Nanobody design against a Mammaliicoccus sciuri helix-turn-helix regulator

The target, a helix-turn-helix transcriptional regulator or possibly one domain of it: MNIVAKTDDIKIRMAELEIRQDELANNLNVTRPYLNALINGRKNSWRQAYRLSKELGGTIEEFFIVED

The starting nanobody, called the binder here: QVQLQESGGGLVQAGGSLRLSCAASGRTDSIYVVGWFRKAPGKEREFVAAIFLSSGLEYYADSVKGRFAFSRDNAKNTVYLQMNSLKPEDTAVYYCVAVVLVPTSGGDVDFYDYWGQGTQVTVSS

Folding the sequences together gives this model.
Amino acid sequence: MNIVAKTDDIKIRMAELEIRQDELANNLNVTRPYLNALINGRKNSWRQAYRLSKELGGTIEEFFIVED
Amino acid sequence: QVQLQESGGGLVQAGGSLRLSCAASGRTDSIYVVGWFRKAPGKEREFVAAIFLSSGLEYYADSVKGRFAFSRDNAKNTVYLQMNSLKPEDTAVYYCVAVVLVPTSGGDVDFYDYWGQGTQVTVSS
């Protein structure tokens, strides 16, 4: 069972928090290209989705959907 | 570890209903998501539905939306899938799956899938 990013919801929350992708990648200890792929649904990971969602102050289901 | 046991499958006429059960045992407090997949002969396994246990948020495949619904009995660690208005196309082996969240050192987490053995649902015309 996989999950996929809700790209627009993630970007809206990042704008609300005034956090850039490079800052967010650094906070998550991932590369900027990896974070970009995660946010845009090109990479899928339950672990990284959980960590990203917590960094954005929310839950997985706020920022990700279950992939069919 | 987590163990899942499905039940409630059977033979039903088109338009009928069945309720599937997914009973969990073991480290049930670590279950994050419960889902259902189905496998029909000659087809790939497909997603049916999922529920996030903490938030209660539910997802359904388009082919079952409006016909299938979750409920649960937390005291029994059991999630139900009510299947209404069944069609011959719903004929499959239905598998319960649990996505389990496991804390790791340093405040990180890992996720693992656990699968049941499946229950047969057959919908006749």

The site on the target comprises helical residues Trp46, Arg47, Tyr50, Arg51, Ile60 and Glu61, strand residues Phe64, Ile65 and Val66, and loop residues Met1 and Asp68. The binder meets it with its CDR loops and part of its framework. Numbering is sequential along each chain and follows no antibody scheme.

Every structure and binding effect described here is computed rather than measured. Each variant is built on, and compared with, the baseline, meaning the best design so far.

1. What's the verdict on changing the binder's Gly35 to Asn in CDR1 and Val97 to Ile in CDR3? Prediction: Unfavourable, with much weaker binding. Both original residues lie at the edge of contact with the target's Met1, and the variant cannot be placed reliably on the target. The larger side chains may crowd the methionine, though their effects cannot be separated.

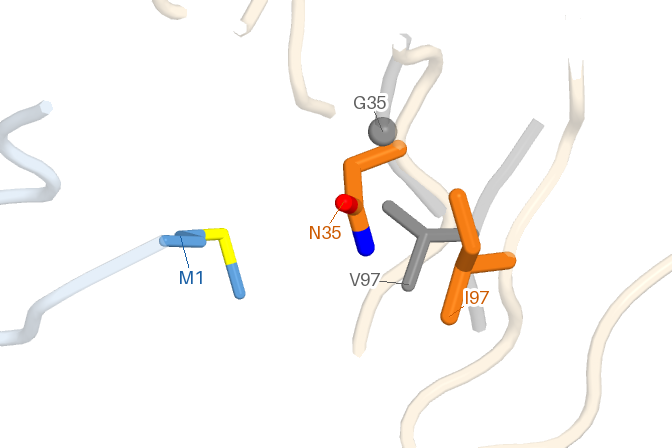
Gly35 to Asn and Val97 to Ile beside the target's Met1, with old side chains gray, new ones orange and target residues blue. The close-ups each come from a single predicted structure, whose polar contacts are dashed; some don't hold up in repeat predictions, and the text doesn't count them.

2. Can Tyr32 to Glu in CDR1, with Leu57 to Ser in CDR2, be regarded as beneficial? Prediction: No, the pair is highly detrimental. Tyr32 rests against the target's Trp46 and Ile60, and Leu57 against its Glu61. No dependable binding arrangement emerges for the variant. Both changes give up nonpolar surface, and one brings a charge to a hydrophobic patch, so either could be responsible.

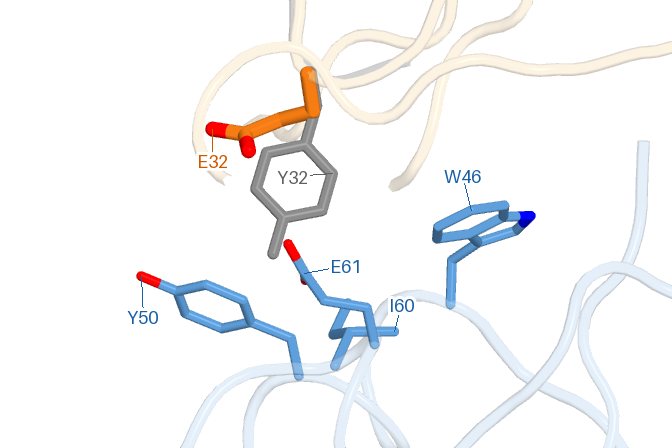
Tyr32 to Glu, overlaid on the baseline pose, with the target's Trp46, Tyr50, Ile60 and Glu61.

3. Would Phe111 to Tyr and Asp113 to Phe, both in CDR3, hurt the binder's grip? Prediction: Yes, they would weaken it greatly. Phe111 nestles among the target's Trp46, Arg47, Tyr50 and Ile60, while Asp113 hydrogen-bonds to the backbone of its Met1. The variant's position is uncertain. An added hydroxyl may not fit the first spot, and a phenylalanine side chain cannot supply the hydrogen bond at the second.

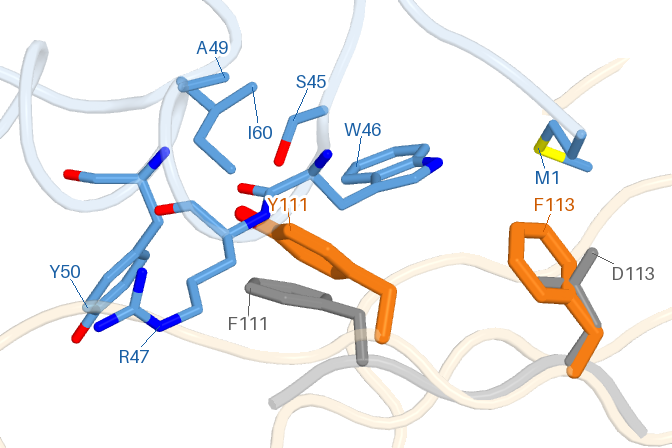
Phe111 to Tyr and Asp113 to Phe, overlaid on the baseline pose, near the target's Met1, Trp46, Arg47, Tyr50 and Ile60.

4. Does the Tyr32 to Ser variant bind less or more avidly than the baseline? Prediction: Less avidly. The tyrosine ring covers the target's Trp46 and Ile60, and with serine the model finds no convincing fit. This change stands alone, so the loss belongs to position 32. Serine is probably too short and polar to cover that patch.

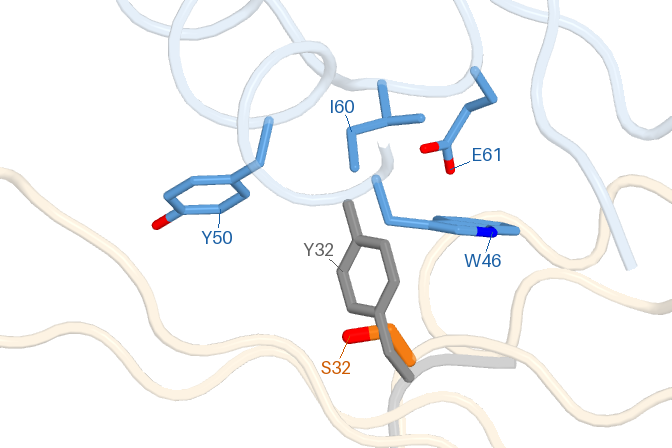
Tyr32 to Ser, with the target's Trp46, Tyr50, Ile60 and Glu61.

5. Does Tyr32 to Val, with Leu101 to Pro in CDR3, compromise binding? Prediction: Yes, binding is compromised. In the baseline, Tyr32 meets the target's Trp46 and Ile60, and Leu101 leans on its Tyr50. The variant has no reliable placement. Valine is nonpolar but may lack reach, while proline could distort the loop, and the pair does not reveal which matters.

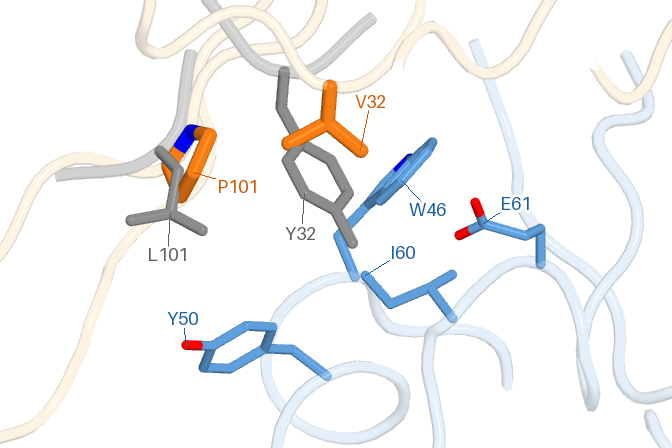
Tyr32 to Val and Leu101 to Pro, with the target's Trp46, Tyr50, Ile60 and Glu61.

6. Is Tyr32 to Ile a gain, a loss or a wash? Prediction: A wash, or close to it. Isoleucine keeps the contact with the target's Trp46 but not with Ile60, and the binder's Tyr59 loses its hydrogen bond to the backbone of target Phe64. A sizeable hydrophobic side chain apparently can stand in for the ring. The starting design remains the baseline.

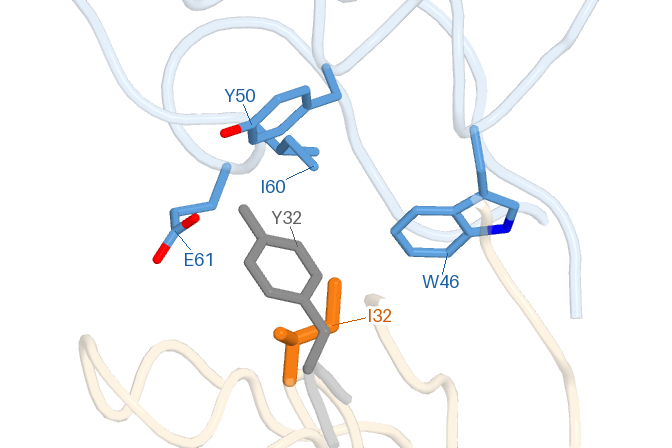
Tyr32 to Ile, with the target's Trp46, Tyr50, Ile60 and Glu61.

7. What's the verdict on Asp110 to Glu with Asp113 to Gln, both in CDR3? Prediction: Favourable, as binding improves. Glu110, like the aspartate, only grazes the target's Arg47. Gln113 preserves the hydrogen bond to the backbone of target Met1 and also lies against that residue, while the binder's Val97 takes over from Val99 in contacting it. A longer, neutral amide may suit Met1 better, but neither change is tested alone. Both are carried into the new baseline.

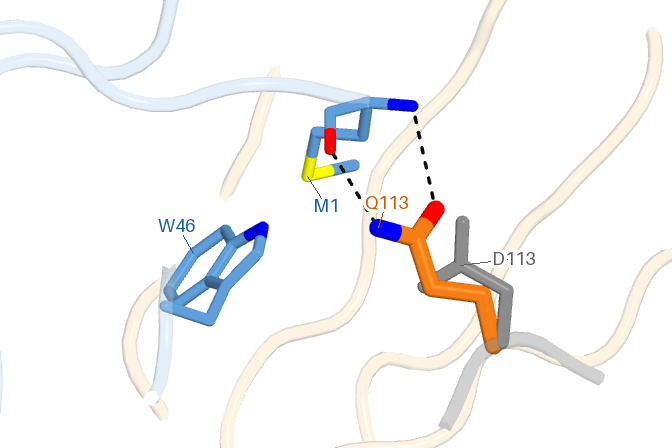
Asp113 to Gln, with the target's Met1 and Trp46.

8. Can Val33 to Ala in CDR1 be regarded as beneficial for engaging the target? Prediction: Yes, it is beneficial. Valine presses against the target's Met1 and Trp46, whereas alanine just brushes them. Elsewhere, the binder's Ala50 now meets Met1 and leaves Val66, and its Phe52 loses touch with Ile60. The contacts do not readily explain the gain, although a smaller side chain may let the surfaces settle more comfortably. Ala33 joins the baseline.

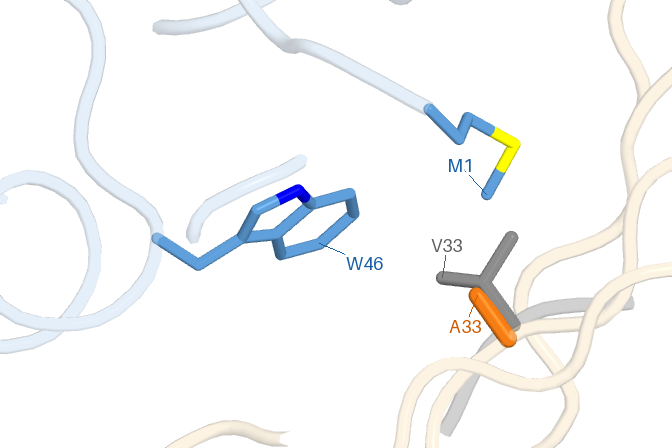
Val33 to Ala, with the target's Met1 and Trp46.

9. Would Tyr32 to Asn, with Val109 to Arg in CDR3, hurt the binder's grip? Prediction: Yes, severely. Tyr32 shields the target's Trp46 and Ile60, while Val109 touches its Tyr50 and makes a backbone hydrogen bond to its Arg47. The variant yields no trustworthy complex. Asparagine offers little nonpolar surface, and the new arginine could be repelled by the target's Arg47 and Arg51.

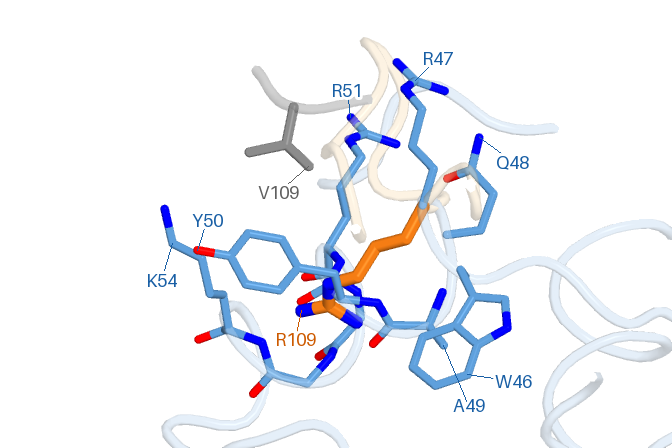
Val109 to Arg, overlaid on the baseline pose, beside the target's stretch from Trp46 to Lys54.

10. Does the variant with Tyr32 to Trp and Val97 to Ile bind less or more avidly than the baseline? Prediction: Far less avidly. Tyr32 sits against the target's Trp46 and Ile60, and Val97 against its Met1. Enlarging both leaves the binder's placement unresolved, perhaps through crowding. Ile97 also features in variant 1, but always with a second change, so it cannot be singled out.

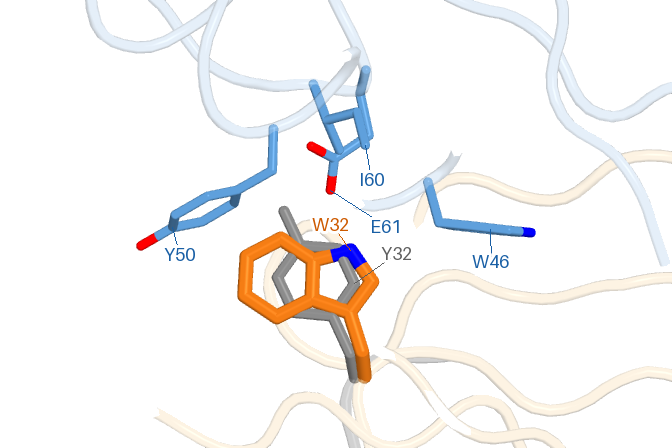
Tyr32 to Trp, with the target's Trp46, Tyr50, Ile60 and Glu61.

11. Does Tyr32 to His compromise binding? Prediction: Yes, and badly. Histidine only skims the target's Trp46, Ile60 and Glu61. The binder's Phe111 also loses Arg47 and Tyr50, and its Ala50 trades Met1 for Val66. New contacts from Val99 to target Met1 and from Leu101 to target Trp46 do not appear to compensate. A smaller, more polar ring seems a poor substitute, so aromaticity alone is probably not enough.

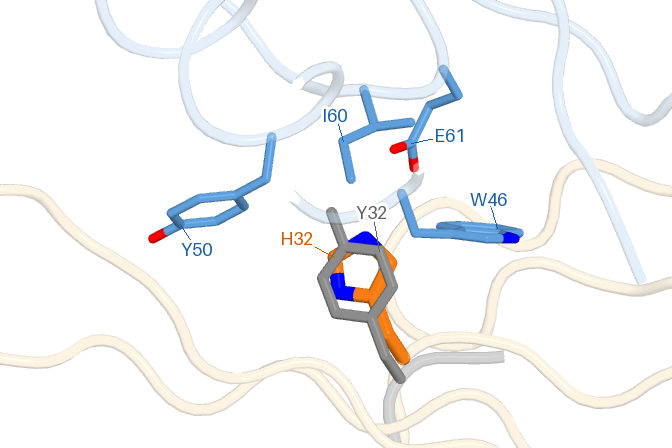
Tyr32 to His, with the target's Trp46, Tyr50, Ile60 and Glu61.

12. Is Phe52 to Trp in CDR2, with Asp108 to Thr in CDR3, a gain, a loss or a wash? Prediction: A large loss. Phe52 fits among the target's Trp46, Glu61 and Val66, and Asp108 forms a salt bridge with its Arg47. The model cannot settle on an arrangement for the variant. Tryptophan may be too bulky and threonine has no charge to pair with arginine, so either could account for the result.

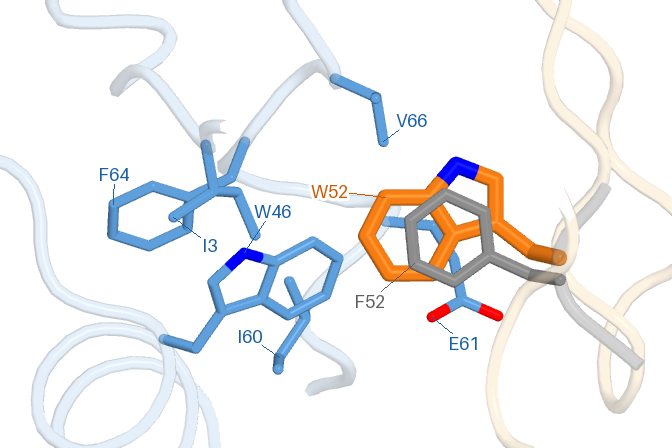
Phe52 to Trp, with the target's Ile3, Trp46, Ile60, Glu61, Phe64 and Val66.

13. What's the verdict on Phe52 to Leu with Ser55 to Arg, both in CDR2? Prediction: Unfavourable, with much weaker binding. Leucine retains the target's Glu61 and Val66 but misses Trp46. Ser55 hydrogen-bonds to Glu61, whereas arginine, despite its complementary charge, bonds to target Thr59 instead. The binder shifts, and its Ala50 and Gln113 no longer lie snugly against Met1. The paired changes thus appear to unsettle the wider interface.

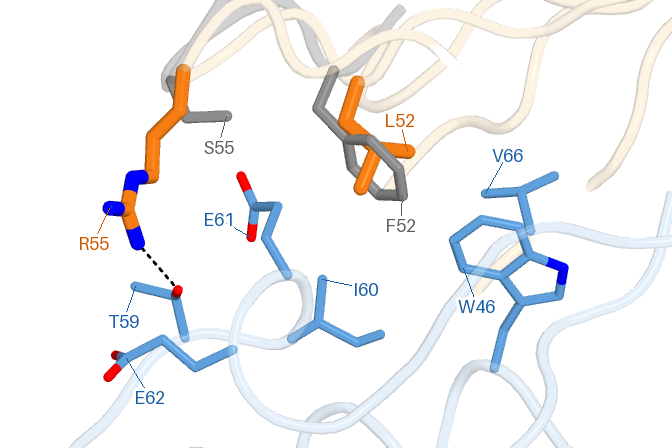
Phe52 to Leu and Ser55 to Arg, near the target's Trp46, Thr59, Glu61 and Val66.

14. Can Phe111 to Tyr on its own be regarded as beneficial? Prediction: No, it is highly detrimental. Phenylalanine contacts the target's Trp46, Arg47, Tyr50 and Ile60, and adding just a hydroxyl leaves no credible bound arrangement. The space is probably too tight, or lacks a partner for a buried polar group. This change may also have contributed to the result for variant 3.

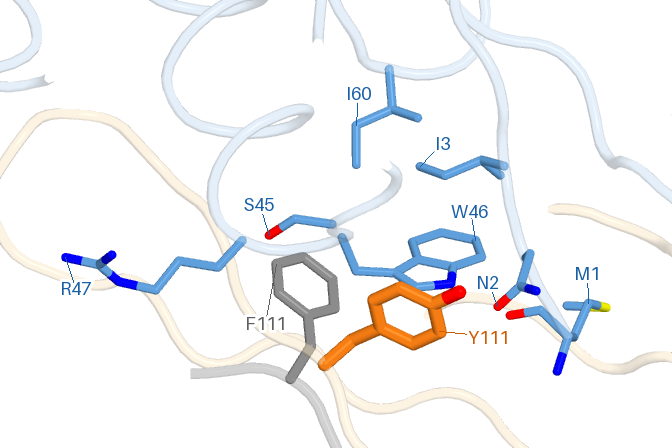
Phe111 to Tyr, overlaid on the baseline pose, near the target's Met1, Trp46, Arg47 and Ile60.

15. Would Gly35 to Val in CDR1, with Val99 to Tyr in CDR3, hurt the binder's grip? Prediction: Yes, it would weaken binding sharply. Gly35 is only marginally in contact with the target's Met1, and Val99 abuts its Trp46. The variant cannot be positioned with confidence. As in variant 1, added bulk may leave too little room, though glycine is again not replaced alone.

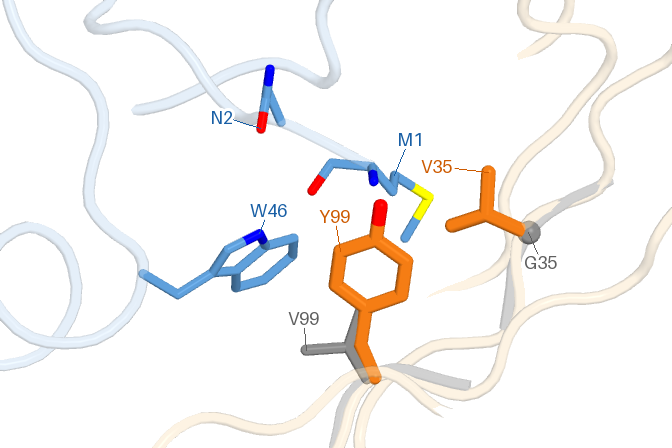
Val99 to Tyr and Gly35 to Val, overlaid on the baseline pose, with the target's Met1, Asn2 and Trp46.

16. Does the Gln113 to Tyr variant bind less or more avidly than the baseline? Prediction: Much less avidly. Tyrosine keeps the hydrogen bond to the backbone of target Met1, and both touches and hydrogen-bonds to Trp46. However, it gives up glutamine's close fit against Met1, and the binder's Ala50 and Val97 lose that residue too. Enclosing the methionine seems to matter more than the new bond.

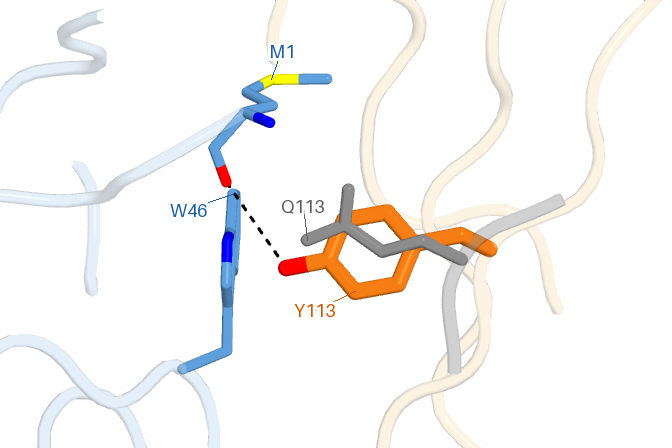
Gln113 to Tyr, with the target's Met1 and Trp46.

17. Does Tyr32 to Asp compromise binding? Prediction: Yes, heavily. The ring that covers the target's Trp46 and Ile60 gives way to a short carboxylate, and no reliable complex results. Burying a charge against nonpolar residues is costly, and the target's nearby Glu61 may add repulsion. This agrees with the other polar replacements here.

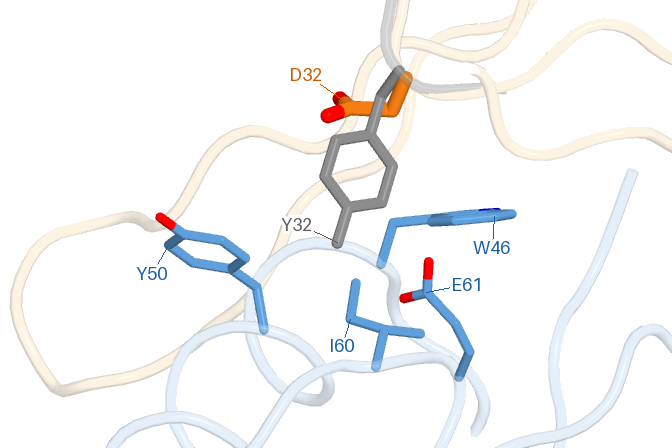
Tyr32 to Asp, overlaid on the baseline pose, with the target's Trp46, Tyr50, Ile60 and Glu61.

18. Is Ser55 to Asp a gain, a loss or a wash? Prediction: A large loss. Serine touches and hydrogen-bonds to the target's Glu61, while the aspartate variant has no well-defined placement. Aspartate would normally be unable to donate that bond and would repel the glutamate. Since arginine also misses the bond in variant 13, a small neutral donor seems the best match.

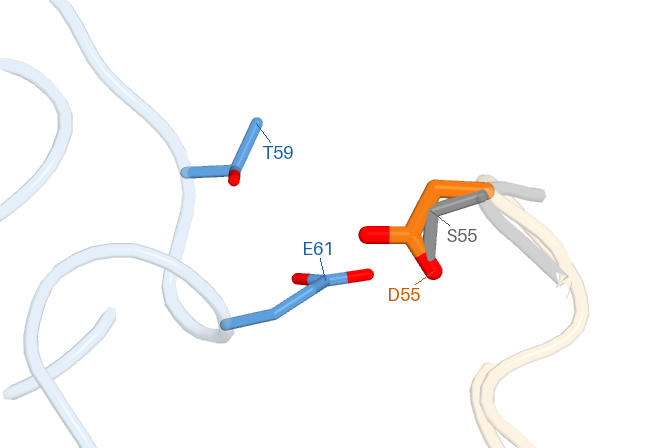
Ser55 to Asp, overlaid on the baseline pose, with the target's Thr59 and Glu61.

The best design overall is variant 8, carrying Val33 to Ala, Asp110 to Glu and Asp113 to Gln. It is predicted to bind far better than the start, with moderate confidence in the modelled interface.

Its sequence: QVQLQESGGGLVQAGGSLRLSCAASGRTDSIYAVGWFRKAPGKEREFVAAIFLSSGLEYYADSVKGRFAFSRDNAKNTVYLQMNSLKPEDTAVYYCVAVVLVPTSGGDVEFYQYWGQGTQVTVSS

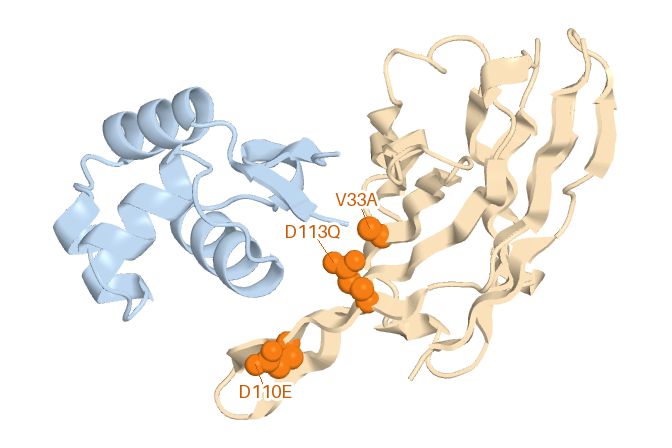
The final complex, with the target pale blue, the binder pale orange and the side chains that differ from the start as orange spheres.

The predictions favour a hydrophobic core around the target's Trp46, Tyr50 and Ile60. On the binder, that means phenylalanine at 111 and tyrosine at 32, where isoleucine does about as well in the starting background. Phe52, Val99, Leu101 and Val109 complete the patch, though they are only ever changed in pairs.

They also favour a close but uncrowded fit around the target's Met1, supplied by the binder's Phe37, Ala50, Val97 and hydrogen-bonding Gln113, with a small alanine at 33 and glycine retained at 35. Along the polar edges, the preferred design offers Ser55 to the target's Glu61 and the acidic Asp108 to its Arg47. The binder's Phe47 and Tyr59, both untested, rest against target Val66.

The predictions argue against small polar or charged residues at binder position 32, tyrosine at 111 or 113, and an acid at 55. Less certainly, they also discourage extra bulk at 35, 97 and 99.